# Designing a nanobody against a *Tautonia* response regulator

The target is a response regulator transcription factor from *Tautonia*, or possibly one domain of it.

Target sequence: MFPHLLLAESDPSLRSILADYFASLGFQVETANDGLDCLDRLRSSQPEVIVIDADLAWGGGDGVLSLIHERQSQVPQAVIAIGTESPERLADRLGLSPQVCLSKPVHPSSLVIRIATQLFTTNLQTANMPAFR

Starting nanobody, numbered sequentially: QVQLQESGGGLVQAGGSLRLSCAASGSPLEILFDGWYRQAPGKEREFVATIGPGLVTVYADSVKGRFTISRDNAKNTVYLQMNSLKPEDTAVYYCAVLGIPRFRRREKYSYWGQGTQVTVSS

Co-folded model of the target and the binder:
Amino acid sequence: MFPHLLLAESDPSLRSILADYFASLGFQVETANDGLDCLDRLRSSQPEVIVIDADLAWGGGDGVLSLIHERQSQVPQAVIAIGTESPERLADRLGLSPQVCLSKPVHPSSLVIRIATQLFTTNLQTANMPAFR
Amino acid sequence: QVQLQESGGGLVQAGGSLRLSCAASGSPLEILFDGWYRQAPGKEREFVATIGPGLVTVYADSVKGRFTISRDNAKNTVYLQMNSLKPEDTAVYYCAVLGIPRFRRREKYSYWGQGTQVTVSS
């Protein structure tokens, strides 16, 4: 069973391209086209991975990420934010590490690299994997 | 519990080749990705390559065209063929397996090898 990935992106062309790419890699992809839709799907499906556009229609990605951050249970194991600002500005706005933020235009392989890295390292939060820290 | 056994590291001259292997054994997982990472002295660990279940591959820009990741499902082994090696490729190379345990399991779904040293002399 592959990881469940929620893709929250308002641009239908970008949403379709990214969803198809992630599905081809074996993710179980679910999409959301605005902040309300994204929150509804987070609550109902509890994805392991979220890719979220900071510039979502209604509520924006920052509203969604603030709610995820305040609720420490049911947090996705990997969080990636994309947007039109620099990674540093996205990180400041969203309360994230710059390493999980990407500026548009995004190359889909860059997203996969960051997702895989987070998934590989999230299970190491038990502090027993010193070879990679 | 999954165990990863890395092999194939060593010393090689610039322009040479090495093939790294990572054999997985132990309890079965539904494997999603196999990957290679490396860490040079004094640097942070960096991504090298990954291969998914559909054999779709992704490479770091620094190795694209020189390295090839592949998987032999019959041997439960992933390989990293490294060609045209440069001194900058010197690092400890780690393999990783990302898999999803069956529903209701408590096993973590990522596993790491112990690392194999690759040294490229000029």

All structures and effects described here are a model's predictions, unverified by experiment.

## The surface around target Phe120

Step 1 puts methionine in place of Phe33 in CDR1, with leucine in place of Tyr109 and asparagine in place of Ser110 in CDR3. The variant is predicted to bind more tightly and becomes the working design. In a shifted pose, Met33 keeps target Phe120 and trades Phe27 for Ala116. Ser110 hydrogen-bonded to the target backbone at Phe120; the longer amide of Asn110 also reaches Leu119 and Thr122. This may offset the loss of Tyr109's bond to target Gln77, though no mutation is tested alone.

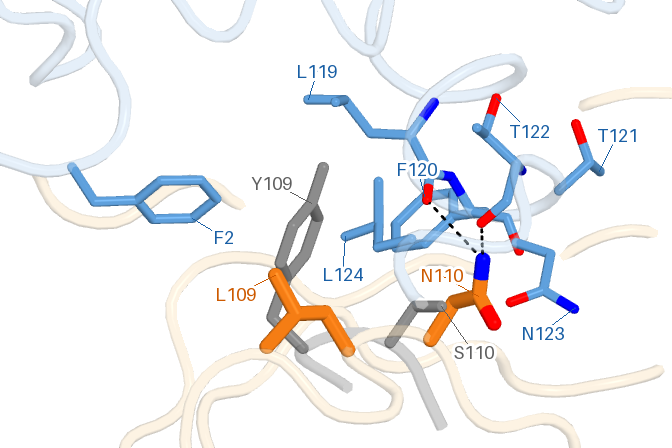
Asn110 and Leu109 near target Leu119 to Leu124, with old side chains gray, new ones orange and target residues blue. Dashes in these pictures mark polar contacts in a single prediction; the text follows the consensus of the predictions, so the two can differ.

Step 2 tries tryptophan in place of Ala96 and glutamine in place of Asn110, both in CDR3. The predicted loss is large, and the model cannot place the binder reliably. Both original residues lie against target Phe120, where a bulky indole or a longer amide may not fit.

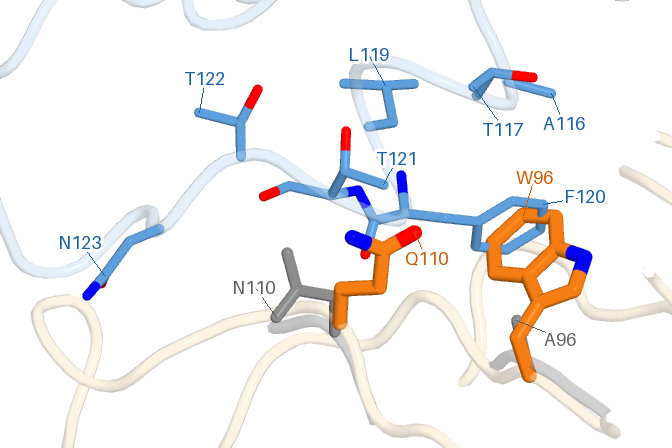
Trp96 and Gln110, overlaid on the earlier pose, near target Ala116, Leu119 and Phe120.

## CDR2 and the edges of the interface

Step 3 introduces phenylalanine in place of Gly52 in CDR2 and arginine in place of Gly99 in CDR3. The pair is predicted to bind much more tightly, and both are carried forward. Gly52 only grazed target Leu25, whereas Phe52 covers Leu25, Phe27, Val112 and Ala116, a hydrophobic patch suited to a nonpolar ring. Position 99 has no lasting contact before or after. Filling the patch is a plausible explanation, but an indirect contribution from Arg99 remains possible.

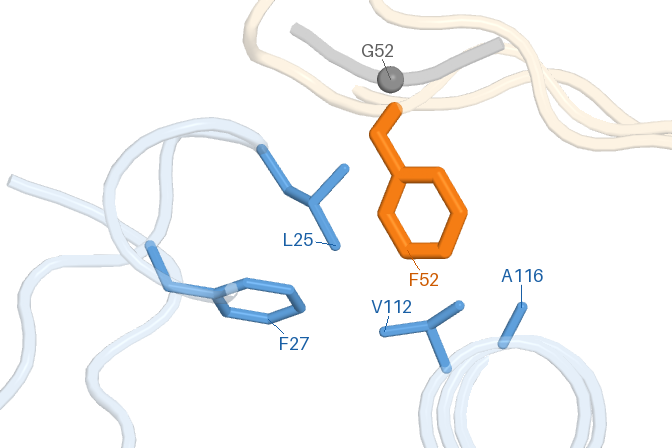
Phenylalanine in place of Gly52, with target Leu25, Phe27, Val112 and Ala116.

Step 4, with tyrosine in place of Leu32 in CDR1 and threonine in place of Asn110, is expected to give a weaker binder. Tyr32 adds hydrogen bonds to the backbone of target Met1 and Phe2, and Thr110 still bonds to the backbone around Phe120. However, the pose moves, Phe52 leaves target Ala116, and Gly54 loses its backbone bond to target Leu25. New bonds in one place may cost fit in another.

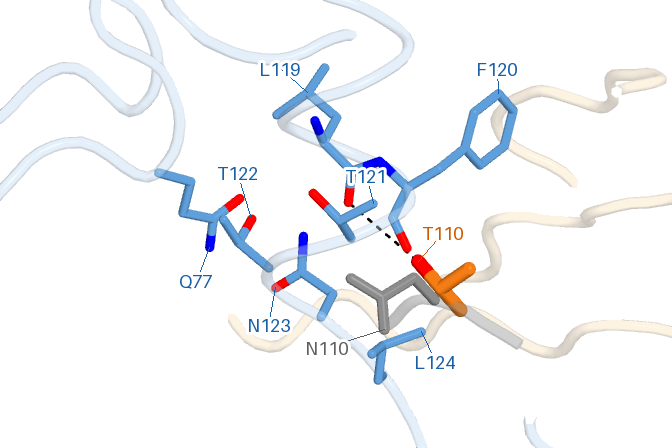
Threonine in place of Asn110, beside target Leu119 to Leu124.

Step 5 combines glutamate in place of Met33, arginine in place of Val56 in CDR2, and serine in place of Asn110. It is predicted to be severely damaging, and no dependable pose emerges. Met33 lay against target Ala116, Leu119 and Phe120, and Val56 against Leu25. Burying charges on these nonpolar surfaces is probably costly.

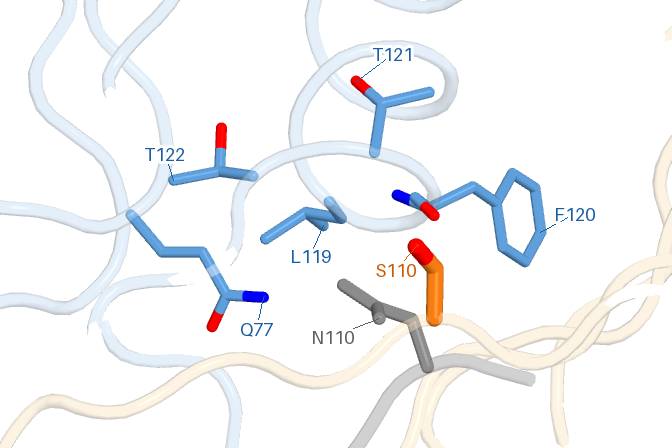
Serine in place of Asn110, overlaid on the earlier pose, near target Leu119 to Thr122.

Step 6 again uses tyrosine in place of Leu32, now with isoleucine in place of Thr50 and serine in place of Gly54 in CDR2. Predicted binding is essentially unchanged, so the working design stays. Like leucine, Tyr32 rests on target Phe2 and Pro3. Ile50 gains target Ala116 while Phe52 loses it, and Ser54 lacks glycine's backbone bond to target Leu25. The gains and losses may cancel.

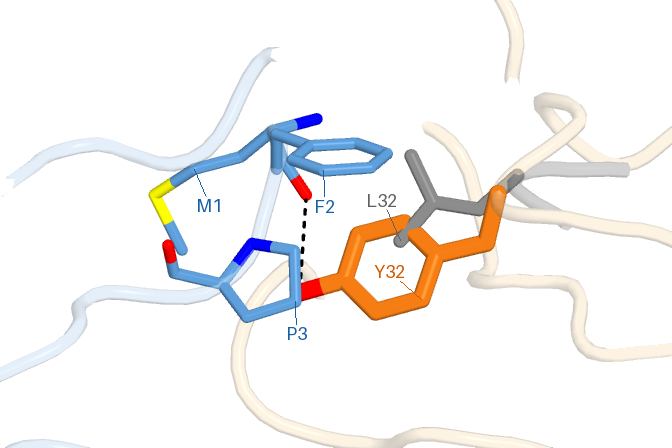
Tyrosine in place of Leu32, beside target Met1, Phe2 and Pro3.

## The patch at target Leu25 and the neighboring contacts

Step 7 places asparagine in place of Phe52 and isoleucine in place of Arg106 in CDR3. This variant is predicted to bind far more weakly. In an altered pose, Asn52 bonds to the backbone of target Ser24 but retains only Leu25 of the hydrophobic patch. Ile106 loses arginine's backbone bond to target Ser73 and its contact with Leu124. The new polar bond seems poor compensation.

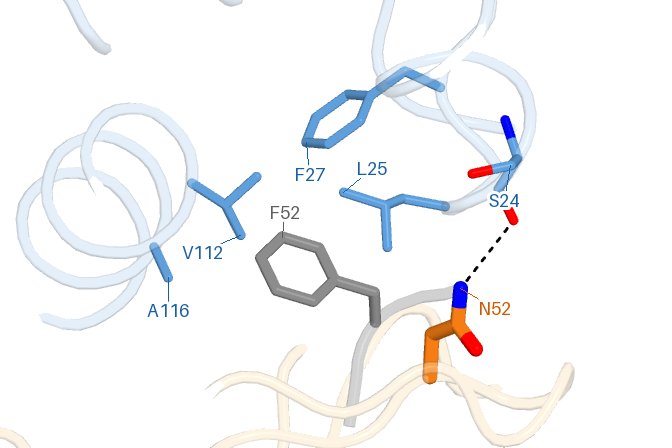
Asparagine in place of Phe52, with target Ser24, Leu25, Phe27, Val112 and Ala116.

Step 8 has tyrosine in place of Phe52 and, in CDR3, serine in place of Leu98 and proline in place of Glu107. A large loss is predicted. The binder shifts, and Tyr52 leaves the patch for target Phe2, perhaps because its hydroxyl is hard to bury. The small Ser98 keeps target Phe120 but loses Leu119. Position 107 is marginal to the interface in both designs.

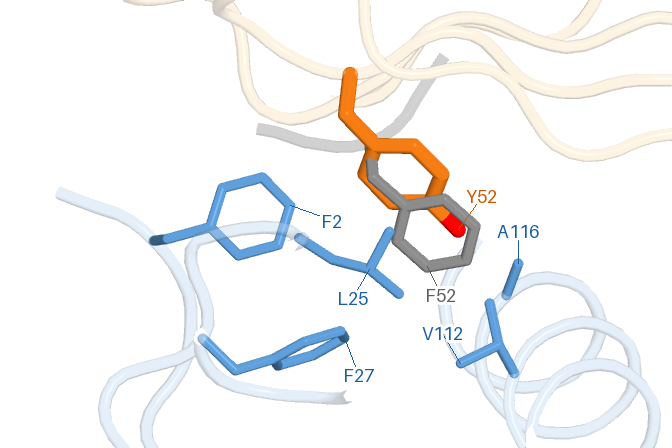
Tyrosine in place of Phe52, with target Phe2, Leu25, Phe27, Val112 and Ala116.

Step 9 brings proline in place of Gly35 in CDR1, aspartate in place of Thr50 and valine in place of Phe52. The result is expected to be a much weaker binder, with no trustworthy pose. Gly35 and Thr50 sit just at the edge of target Phe120. Proline could distort the binder's backbone, aspartate brings charge to a nonpolar surface, and valine may be too short to span the patch.

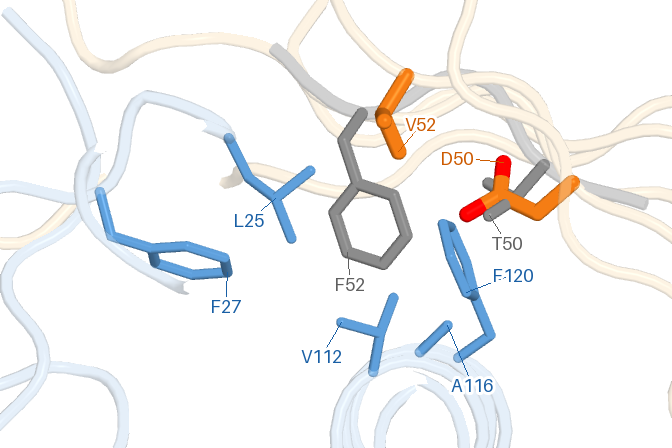
Val52 and Asp50 with target Leu25, Phe27, Val112, Ala116 and Phe120.

Step 10, leucine in place of Phe52 with phenylalanine in place of Ala96, is predicted to be highly damaging. The binding geometry becomes uncertain. Leucine offers the patch less surface, while a ring at position 96 may crowd target Phe120, as suspected for tryptophan.

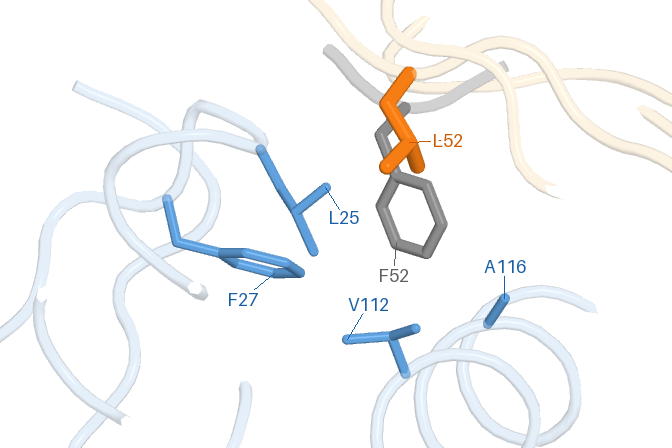
Leucine in place of Phe52, overlaid on the earlier pose, with target Leu25, Phe27, Val112 and Ala116.

Step 11 pairs valine in place of Phe52 with serine in place of Asn110. The predicted loss is large, and the model settles on no pose. Serine supported an interface in the starting design, but shortening both side chains may loosen the hold on the patch and on the target backbone at once.

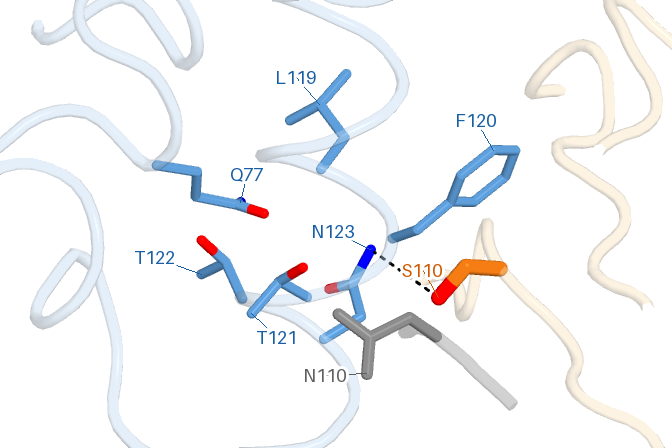
Serine in place of Asn110, near target Gln77 and Leu119 to Asn123.

Step 12 uses asparagine in place of Asp34 in CDR1, leucine in place of Phe52 and valine in place of Arg106. Much weaker binding is predicted. Position 34 still only brushes target Phe120. In the displaced pose, Leu52 holds just Leu25 of the patch, Val106 loses target Ser73 and Leu124, and Leu32 lifts off target Phe2 and Pro3. Hydrophobicity alone seems insufficient at position 52.

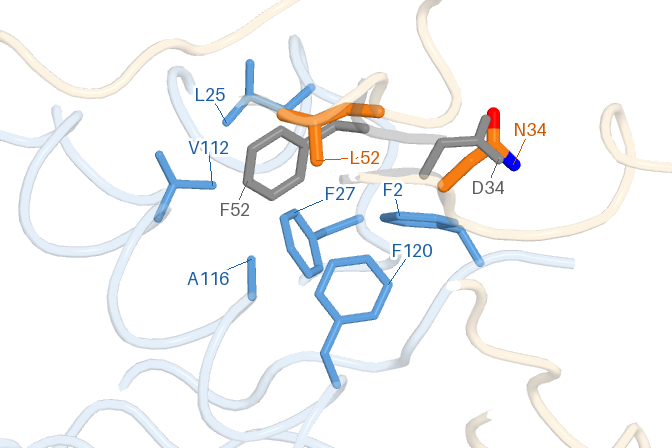
Leu52 and Asn34 with target Phe2, Leu25, Phe27, Val112, Ala116 and Phe120.

## The CDR loops across the target's two ends

Step 13 alters CDR3 with glutamate in place of Leu98, tyrosine in place of Arg106 and threonine in place of Asn110. The combination is predicted to bind far more weakly. As the pose shifts, Glu98 loses target Leu119 and sets a charge beside Phe120. Tyr106 finds no stable partner, and Thr110 keeps the backbone bond to target Leu119 but not Thr122. Any of these could contribute.

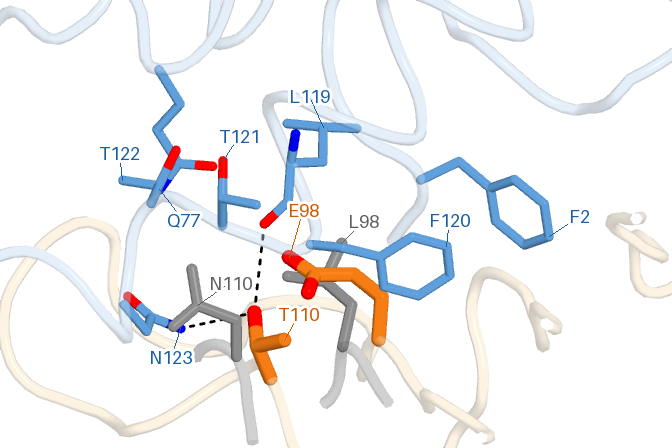
Thr110 and Glu98 near target Phe2, Gln77 and Leu119 to Asn123.

Step 14 puts valine in place of Leu32, valine in place of Thr50 and serine in place of Tyr59 in CDR2. These mutations are predicted to be advantageous together and enter the working design. Val32 keeps target Phe2 and Pro3, and position 59 remains peripheral. Val50 resembles threonine without its hydroxyl and packs against target Phe120, which threonine only skimmed. Elsewhere, Val58 gains target Ser109 and Arg106 bonds to the backbone of target Ser45, although Phe52 loses Ala116 and Gly54 its bond to Leu25. Better nonpolar packing may help, but the contacts single out no cause.

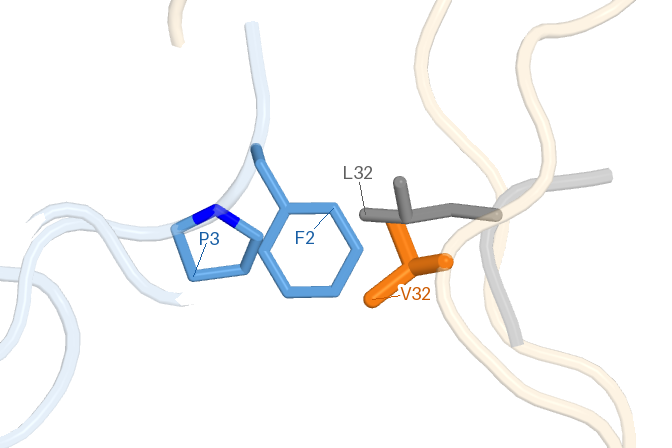
Valine in place of Leu32, beside target Phe2 and Pro3.

Step 15 tries phenylalanine in place of Gly35, phenylalanine in place of Leu98 and proline in place of Asn110. The predicted loss is severe, and the binder's position cannot be established. The added rings may overcrowd target Phe120, and proline cannot donate the hydrogen bonds that Asn110 made to the target backbone.

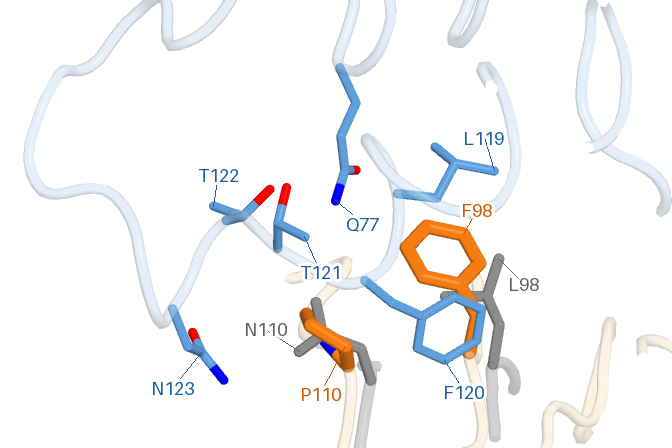
Pro110 and Phe98 near target Gln77 and Leu119 to Asn123.

Step 16 introduces histidine in place of Phe52 and glutamate in place of Arg105 in CDR3. This is expected to be a far weaker binder. The pose changes, and the smaller, more polar His52 keeps target Leu25 and Phe27 but loses Val112. Arg105 only grazed target Met1 and Glu105 makes no persistent contact, though the charge reversal could matter indirectly.

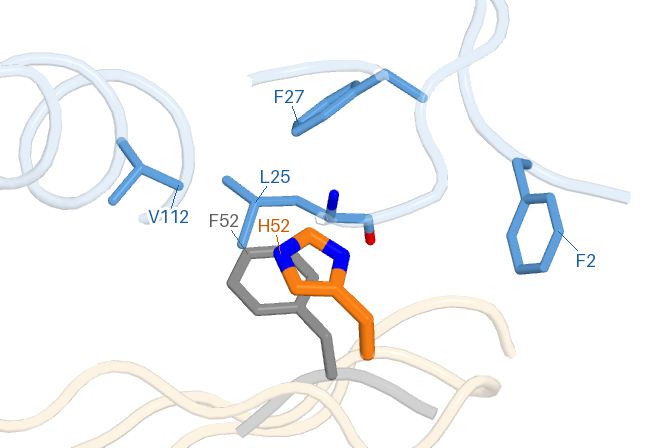
Histidine in place of Phe52, with target Phe2, Leu25, Phe27 and Val112.

## What the target asks of a binder

The best design comes from step 14 and includes the mutations of steps 1 and 3. It has a confidently modelled interface and is predicted to bind much more tightly than the starting nanobody.

Final sequence: QVQLQESGGGLVQAGGSLRLSCAASGSPLEIVMDGWYRQAPGKEREFVAVIFPGLVTVSADSVKGRFTISRDNAKNTVYLQMNSLKPEDTAVYYCAVLRIPRFRRREKLNYWGQGTQVTVSS

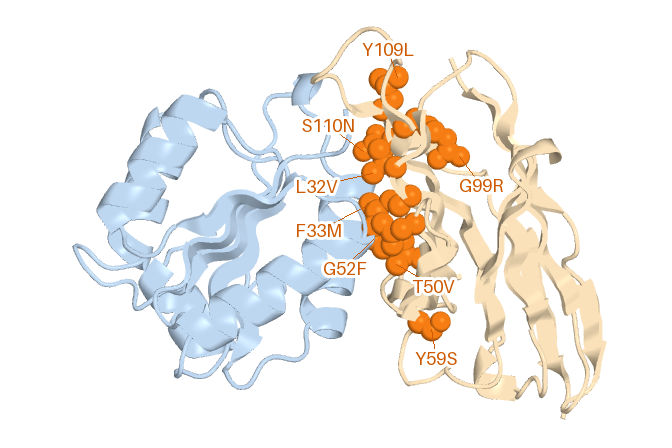
The final complex, with the target pale blue, the binder pale orange and side chains that differ from the start as orange spheres.

The predictions favor phenylalanine at binder position 52, over target Leu25, Phe27 and Val112. Every variant replacing it fares much worse, although each also carries other mutations. Around target Phe120, they favor modest nonpolar side chains: Met33, Val50, Ala96 and Leu98. Asn110 supplies hydrogen bonds to the nearby target backbone, supported by framework residues Tyr37 and Trp112.

At the edges, binder position 32 accepts several side chains that can pack on target Phe2 and Pro3, while Arg106 and Lys108 end up forming salt bridges with target Glu48. The predictions argue against charge on the hydrophobic surfaces, large rings at binder positions 35 and 96, and trading Phe52's coverage or Asn110's reach for new contacts elsewhere.